Improving an antibody Fv against a transposase, one replacement at a time

Target, a DDE family transposase from Phyllobacterium bourgognense (the sequence may be one domain of it): MVNEGLGVDGPKEVGAYVSRHLECIRAVSSRYEQLLLVDKHFASEKVLAEALDAGWTLFDIQIAMKALGHDGYR
Starting antibody, VH and VL, with residues numbered sequentially along each chain: VH: EVKLDETGGGLVQPGRPMKLSCVASGFPLELYLINWVRQSPEKGLEWVAQISPLVFDYETYYSDSVKGRFTISRDDSKSSVYLQMNNLRVEDMGIYYCTGSFEYDAYWGQGTSVTVSS VL: DVVMTQTPLSLPVSLGDQASISCRSSQSLLSDDGNTYLRWYLQKPGQSPKVLIYKVSNRASGVPDRFSGSGSGTDFTLKISRVEAEDLGVYFCSQIQHFPYTFGGGTKLEIK

Modelled complex:
């Protein structure tokens, strides 16, 4: 689902589908990089909240954050 | 309303273990980093340990003064964070708080007292 | 570790006075994101610390506007424009720019 340029795009479907995790990585990575420039300590909390609101699961987000290689507290 | 509630403190002899618990209510603990911070008259406020949420693989970090002796863990299904303290020393005594942030507000529990004495 | 030094250690005031508390850090708290990660806490007697100010000058939720923070780099100040009885307690500065996180030694605000 498309937000007006200030959020995380959601999954195209509710269940499993090809490229679901790659789509989550792409949606989260762009937004997370923007948020790191705003406040490094709350970027991870904020992007997590936005991704959950968009319909991603905690598992989807865990895979995406692991692929980004960033711990959001430092 | 958001609450963090620490338990498990008390009197312990040097060299012995103790386990602290922190129970969260009023917010979804699984989304947040949680820290243990301790307070003593001699050293003031000291950060002790941190545990990340599931989305960061429950990664843990420790101050040098406790590394190798203390273990932080969490059980999100019980809305709880734990601090296992092994080989306690007199310099570990103080009030132990669990603390987390939500939208720039820092939430602290009321603390649990740890006394290390022969 | 970053050393946080507060002055004074004790600050006796009359109600209604202005109070000013200084905090200095041994390293700059300015981040690459442009923020300066300095917090102020108040610990009232028998209570845990509560955040008053984050990122130098932003008041936390519910904090009265008589509290203000200022400073940059390594020098920071908390001001209370008109001290009320509910403001009494120990004030701490803290930094979260550098790991490990560190705290000042505290300033006790008390009636003269």

Structures and outcomes alike were computed: each effect comes from the interface score of a structure prediction model, and no experiment has confirmed any of them.

The first step made the replacement N35D in CDR-L1 of VL. Next to the template, meaning the best design so far, the N35D variant was predicted to bind the target far worse, so the template stayed as it was. In the template, the side chain of VL Asn35 hydrogen-bonded to the backbone of target Val38. The model gave no reliable placement for Asp35. The two side chains are close in size, so the likely problem was the new negative charge, with target Asp39 next door.

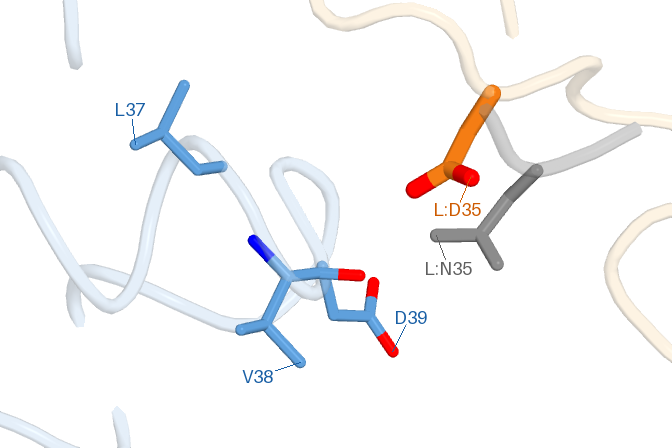
VL N35D near target Leu37, Val38 and Asp39, with the old side chain in gray, the new one in orange and the target's residues in blue. The close-ups each come from a single predicted structure, whose polar contacts are dashed; the text goes by what most predictions agree on, which may be fewer bonds.

The next step was Q97L in CDR-L3 of VL. Against the target, Q97L made for a worse binder by prediction, and the template was kept. VL Gln97 had hydrogen-bonded to target Lys40, whereas the position of Leu97 could not be modelled with confidence. Leucine cannot form a side-chain hydrogen bond, which probably left a polar part of the target without its partner.

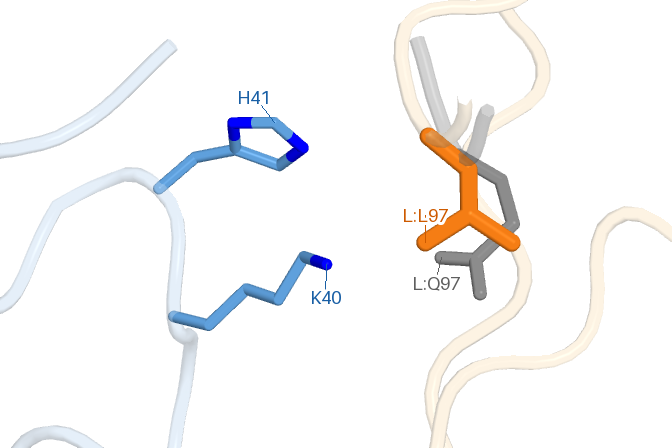
VL Q97L beside target Lys40 and His41.

Step three turned to CDR-H1 of VH with L33T. Predicted binding strength for the L33T variant seemed level with that of the template, which did not change. VH Leu33 had rested against target Tyr73, while the smaller, more polar Thr33 made no lasting contact. The backbone hydrogen bond from VH Leu54 to target Gln62 also disappeared. Since neither loss shifted the prediction, the Leu33 contact probably contributed little.

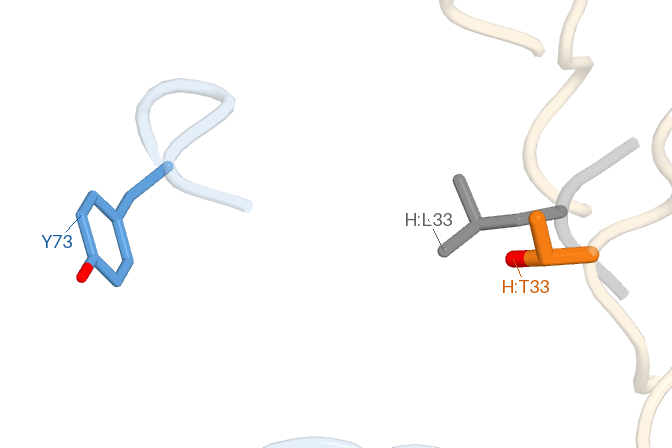
VH L33T near target Tyr73.

The fourth step combined three VH replacements: L33T + S52K + E103L, in CDR-H1, CDR-H2 and CDR-H3. With all three in place, predicted binding fell, and the template was retained. Leu33 had touched target Tyr73, Ser52 had no steady contact, and the backbone of Glu103 had hydrogen-bonded to target Glu45. The variant's own contacts could not be read dependably. L33T alone had been neutral, which points suspicion at the other two replacements or at the combination, without settling the matter.

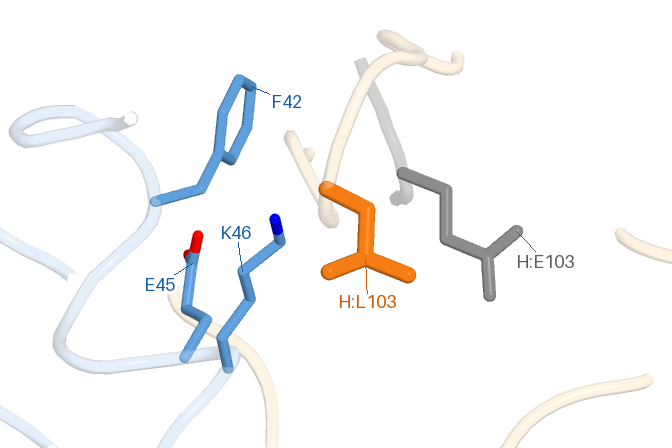
VH E103L, one of three replacements in this variant, near target Phe42, Glu45 and Lys46.

Next came S31D in CDR-L1 of VL. Next to the template, the S31D variant was predicted to bind about equally well, so it was not carried forward. VL Ser31 had only brushed target Lys40; Asp31 lay against that lysine and formed a salt bridge with it. Opposite charges explain the new contact, but not why it brought no predicted gain. The backbone hydrogen bond from VH Leu54 to target Gln62 was lost in the same model, which may have offset it.

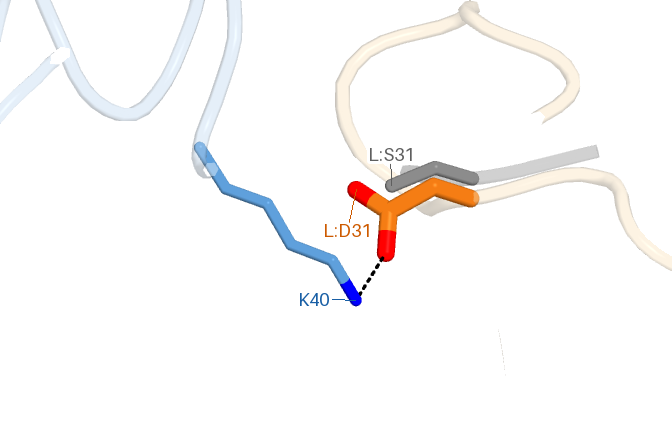
VL S31D beside target Lys40.

The sixth step joined Y32R + L54G in VH, from CDR-H1 and CDR-H2, with N35D in VL. Against the target, this trio made for a far worse binder by prediction, and the template stood. VH Tyr32 had lain against target Glu45, VH Leu54 had met target Gln62 through both its side chain and a backbone hydrogen bond, and VL Asn35 had bonded to the backbone of target Val38. The new arrangement was not modelled dependably. N35D alone had already been far worse on this same template, so it may account for much of the drop; the effects of Y32R and L54G remain unknown.

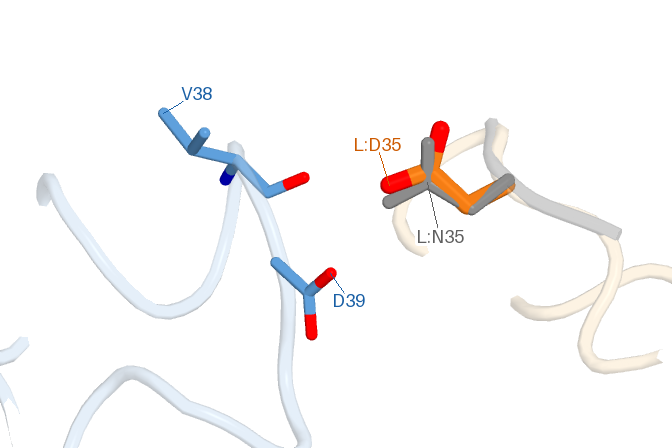
VL N35D, from the triple variant laid onto the earlier design's pose, near target Val38 and Asp39.

Step seven tested E103L in CDR-H3 of VH by itself. Predicted binding strength for the E103L variant seemed higher than for the template, and this variant became the new template. The backbone hydrogen bond from position 103 to target Glu45 survived, and the leucine side chain added contacts with target Glu45 and Lys46. Elsewhere, VH Phe102 now touched target Glu45 and Ala49, and VL Asp32 gained a salt bridge with target Lys40, while VH Tyr32, VL Tyr37 and VL Ile96 each lost a contact. A plausible reason for the gain is that leucine removed a negative charge from beside target Glu45.

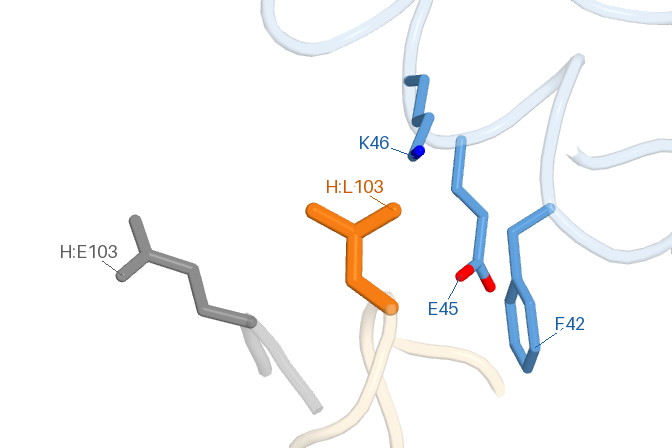
VH E103L, with the old binder laid onto the new pose, near target Phe42, Glu45 and Lys46.

Three VL replacements followed together: T36N in CDR-L1, V56A in CDR-L2 and Q97E in CDR-L3. With them in place, predicted binding fell sharply, and the template was unchanged. Thr36 and Val56 had no steady contact with the target, while Gln97 now hydrogen-bonded to target His41. The variant lacked a trustworthy pose, so the contacts do not explain the fall or show which replacement was responsible.

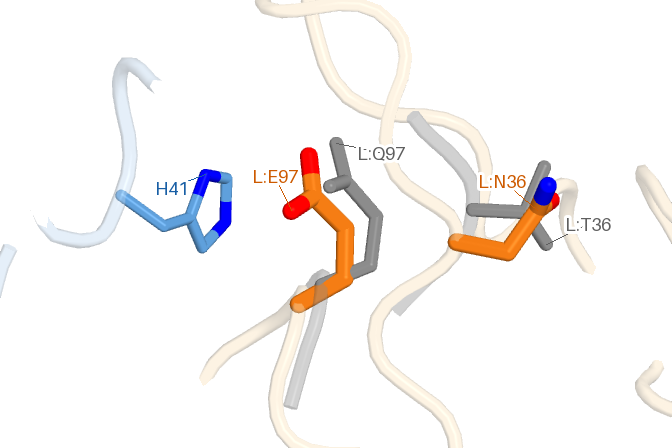
VL Q97E and T36N, from the variant laid onto the earlier design's pose, near target His41.

Step nine was I34M in CDR-H1 of VH. Next to the template, the I34M variant was predicted to bind better, and it became the new template. Neither Ile34 nor Met34 had a steady contact with the target, and the only listed change was a lost contact between VH Glu30 and target Leu58. The contacts therefore do not explain the gain. An indirect effect within the antibody is possible, but was not shown.

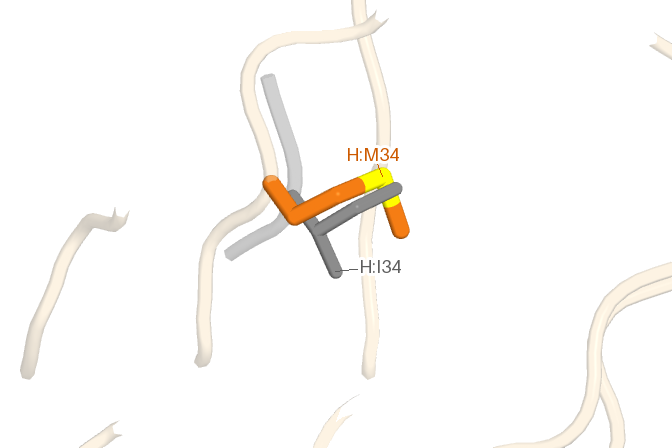
VH I34M, with no target residue close enough to be drawn.

The tenth step combined Y58L + E59L in CDR-H2 of VH with Q97E in CDR-L3 of VL. Against the target, the combination made for a better binder by prediction, and it became the new template. Position 58 had no steady contact before or after. Position 59 stayed against target Asp71, where leucine replaced an acid facing another acid, a change that may have eased repulsion. VL Glu97 kept the hydrogen bond to target His41. VH Leu54 regained its backbone bond to target Gln62, and VL Phe99 met target Tyr73, while VH Leu33, Phe56 and Asp57 each lost a contact. None of the three replacements can be given the credit alone.

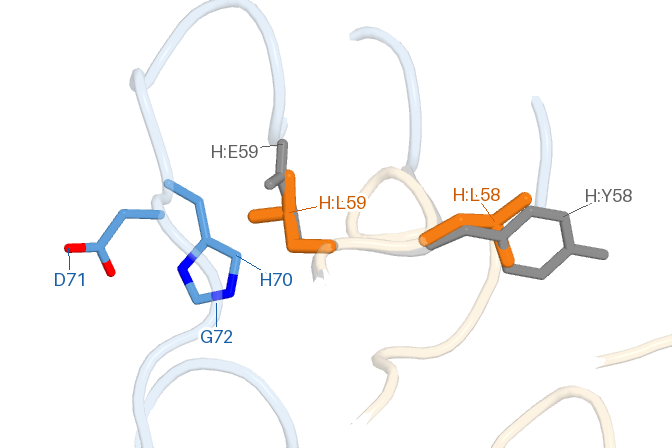
VH E59L and Y58L near target His70, Asp71 and Gly72.

Then came D33E in CDR-L1 of VL. Predicted binding strength for the D33E variant seemed about level with that of the template, which was kept. Asp33 had touched target Val38 and Lys40 and hydrogen-bonded to the backbone of target Asp39 and Lys40. Glu33 kept only the bond to Lys40's backbone but reached more neighbors, adding target Leu37 and Asp39. The charge was the same and the side chain slightly longer, so gains and losses may have balanced.

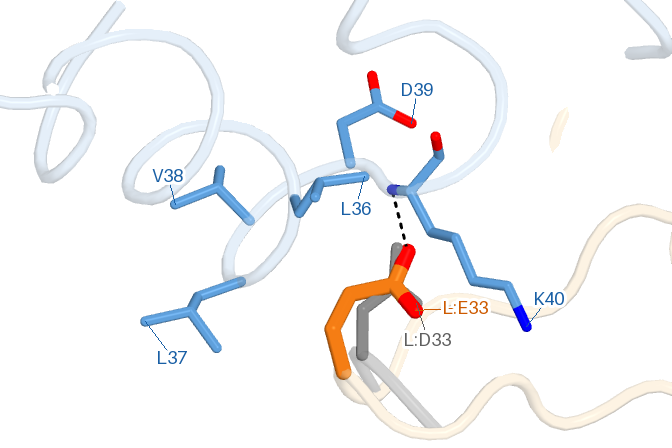
VL D33E near target Leu36, Leu37, Val38, Asp39 and Lys40.

The following step changed three VH residues: F56T in CDR-H2, with S101V + F102H in CDR-H3. With these in place, predicted binding fell sharply, and the template stayed. Phe56 had lain against target Ser44, Glu45, Leu48, Met65 and His70, and Phe102 against target Glu45 and Leu48; Ser101 had scarcely met Glu45. No dependable pose emerged for the variant. Losing two large aromatic side chains is a reasonable suspect, though the replacements were not separated.

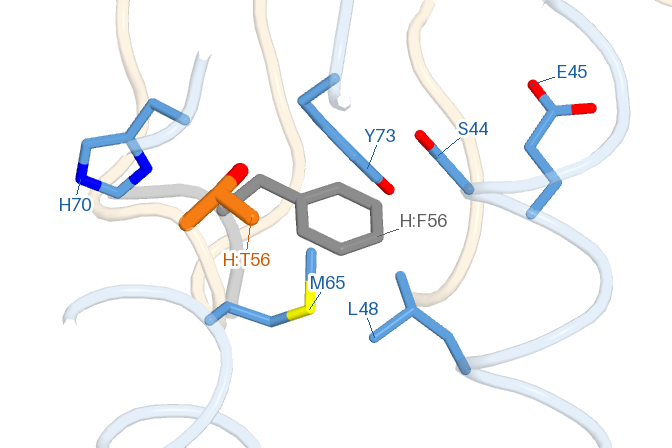
VH F56T near target Ser44, Glu45, Leu48, Met65, His70 and Tyr73.

Another trio followed: F56P in CDR-H2 of VH, with D32L + N35Q in CDR-L1 of VL. Next to the template, this variant was predicted to bind far worse, and it was set aside. The antibody settled in a different pose, with VH Pro56 against target Tyr32, Met65 and Leu68. VL Leu32 lost the salt bridge that Asp32 had made with target Lys40, and VL Gln35 lost the bond to the backbone of target Val38. Leucine has no charge to offer a lysine, but the shifted pose prevents blaming any single replacement.

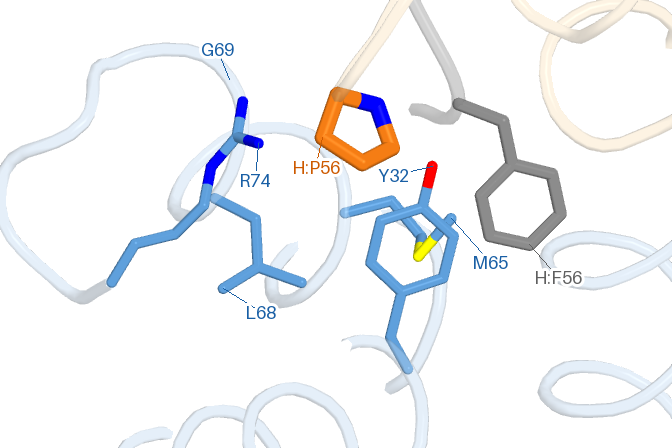
VH F56P, with the old binder laid onto the new pose, near target Tyr32, Met65, Leu68, Gly69 and Arg74.

The next step was Y104R in CDR-H3 of VH. Against the target, Y104R made for a far worse binder by prediction, and the template remained. Tyr104 had hydrogen-bonded to target Asp39 and Lys46 and lain against target Phe42 and Lys46. Arg104 had no reliable placement. Arginine lacks the aromatic ring, a likely part of the loss.

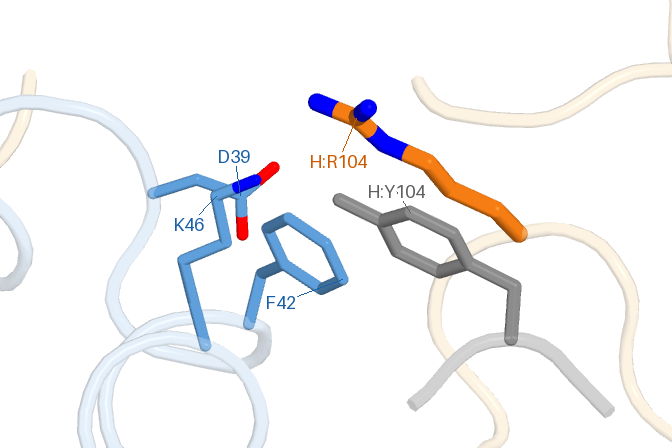
VH Y104R near target Asp39, Phe42 and Lys46.

S31D in VL was then tried again, now on the improved template. Predicted binding strength for the S31D variant seemed about level with that of the template, which did not change. Ser31 had made only marginal contact with target Lys40 and His41; Asp31 formed a salt bridge with the lysine and a hydrogen bond to the histidine. As before, an attractive charge pairing brought no predicted gain, and the contacts do not say why.

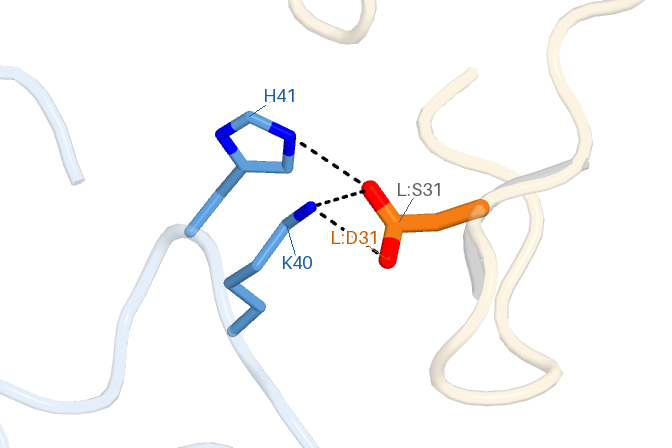
VL S31D near target Lys40 and His41.

The next step was L33I in CDR-H1 of VH. With L33I in place, predicted binding stayed about level, and the template was kept. Leu33 had touched target Arg74; Ile33 touched both Arg74 and Glu45, while VH Leu54 lost its backbone bond to target Gln62. The two side chains are equal in size and both nonpolar, so a small effect is unsurprising.

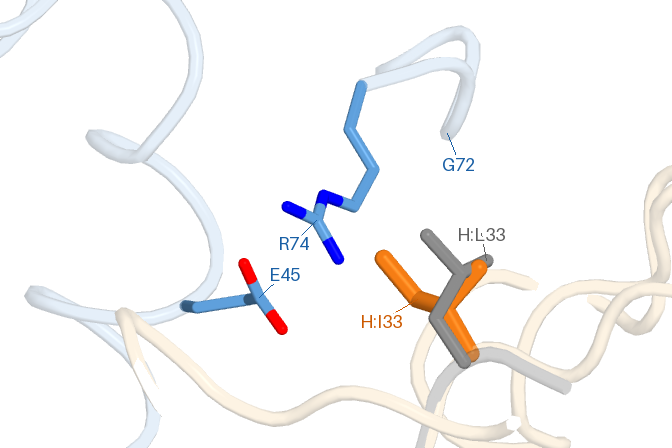
VH L33I near target Glu45, Gly72 and Arg74.

Y104D brought a second test of position 104 in VH. Next to the template, the Y104D variant was predicted to bind worse, and it was not carried forward. Asp104 lost every steady contact that Tyr104 had made with target Asp39, Phe42 and Lys46. VL Glu97 gained a salt bridge with target Lys40, evidently without making up the loss. Arginine and aspartate carry opposite charges, yet both were unfavorable, so what they share, a missing aromatic ring, is the simpler explanation.

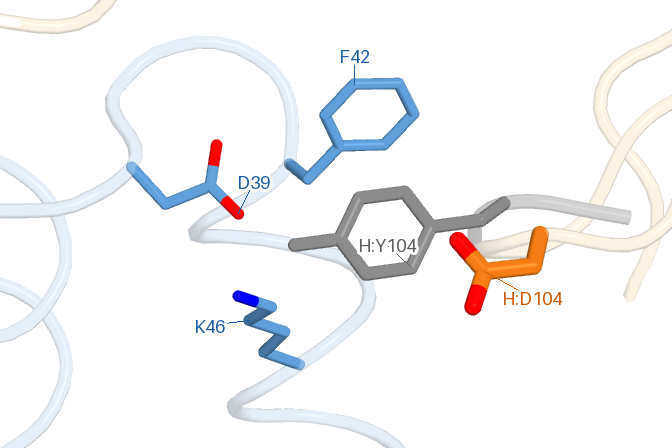
VH Y104D near target Asp39, Phe42 and Lys46.

The next step made the replacement Y37Q in CDR-L1 of VL. Against the target, Y37Q made for a more or less unchanged binder by prediction, and the template stood. Tyr37 had hydrogen-bonded to target Asp39 and to the backbone of target Lys40, and had touched target His41 and Phe42. Gln37 kept only the His41 contact. New contacts from VH Glu30 to target Leu58 and from VL Lys55 to target Phe42 may have compensated.

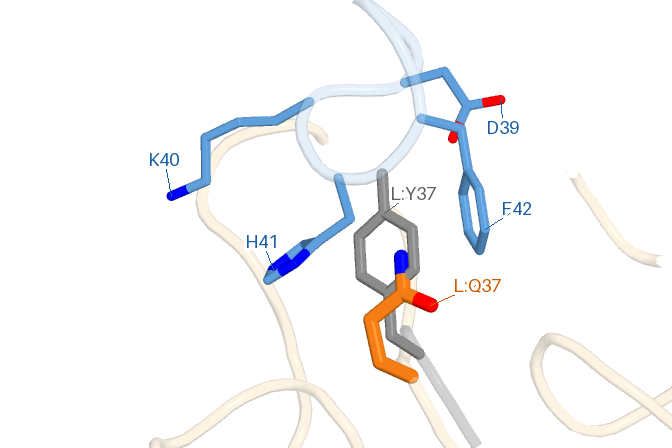
VL Y37Q near target Asp39, Lys40, His41 and Phe42.

That was the last step. The best design was the template from the tenth step, carrying E103L, I34M, Y58L and E59L in VH and Q97E in VL. It was predicted to bind far better than the starting antibody, with a confidently modelled interface.

Final design, VH and VL: VH: EVKLDETGGGLVQPGRPMKLSCVASGFPLELYLMNWVRQSPEKGLEWVAQISPLVFDLLTYYSDSVKGRFTISRDDSKSSVYLQMNNLRVEDMGIYYCTGSFLYDAYWGQGTSVTVSS VL: DVVMTQTPLSLPVSLGDQASISCRSSQSLLSDDGNTYLRWYLQKPGQSPKVLIYKVSNRASGVPDRFSGSGSGTDFTLKISRVEAEDLGVYFCSQIEHFPYTFGGGTKLEIK

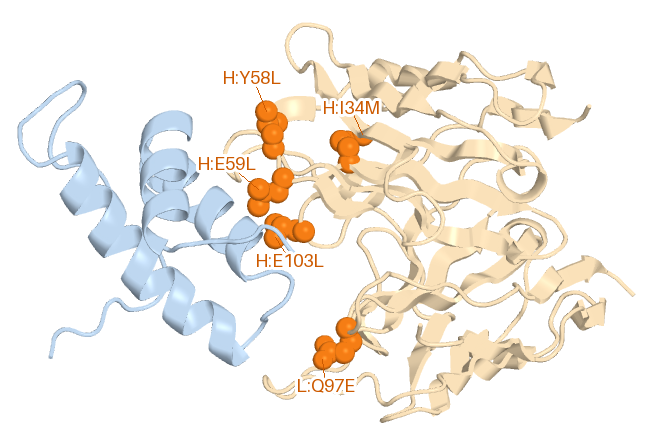
The whole final complex, with the target in pale blue, the binder in pale orange and the side chains that differ from the start as orange spheres.

For this target, the predictions favor an aromatic side chain at VH 104, where tyrosine meets target Asp39, Phe42 and Lys46 and neither charged substitute held up. They favor leucine over glutamate at VH 103, beside target Glu45 and Lys46. Large aromatics at VH 56 and 102 also look valuable, though both were changed only in combinations. In VL, they favor asparagine at position 35, bonded to the backbone of target Val38: aspartate was far worse alone, and glutamine failed only within a trio. Position 97 seems to want a polar side chain near target Lys40 and His41. Leucine was worse there, while glutamate appeared in one poor combination and one good one. Leucine at VH 59, beside target Asp71, is promising but unproven by itself, and the benefit of methionine at VH 34 is unexplained.

Other positions were forgiving: VH 33 accepted threonine or isoleucine, and VL 31, 33 and 37 each accepted the one replacement tried alone. The predictions advise against adding an acid at VL 35 or giving up the aromatic ring at VH 104. They also caution against counting contacts as gains, since a new salt bridge at VL 31 twice left predicted binding about where it was.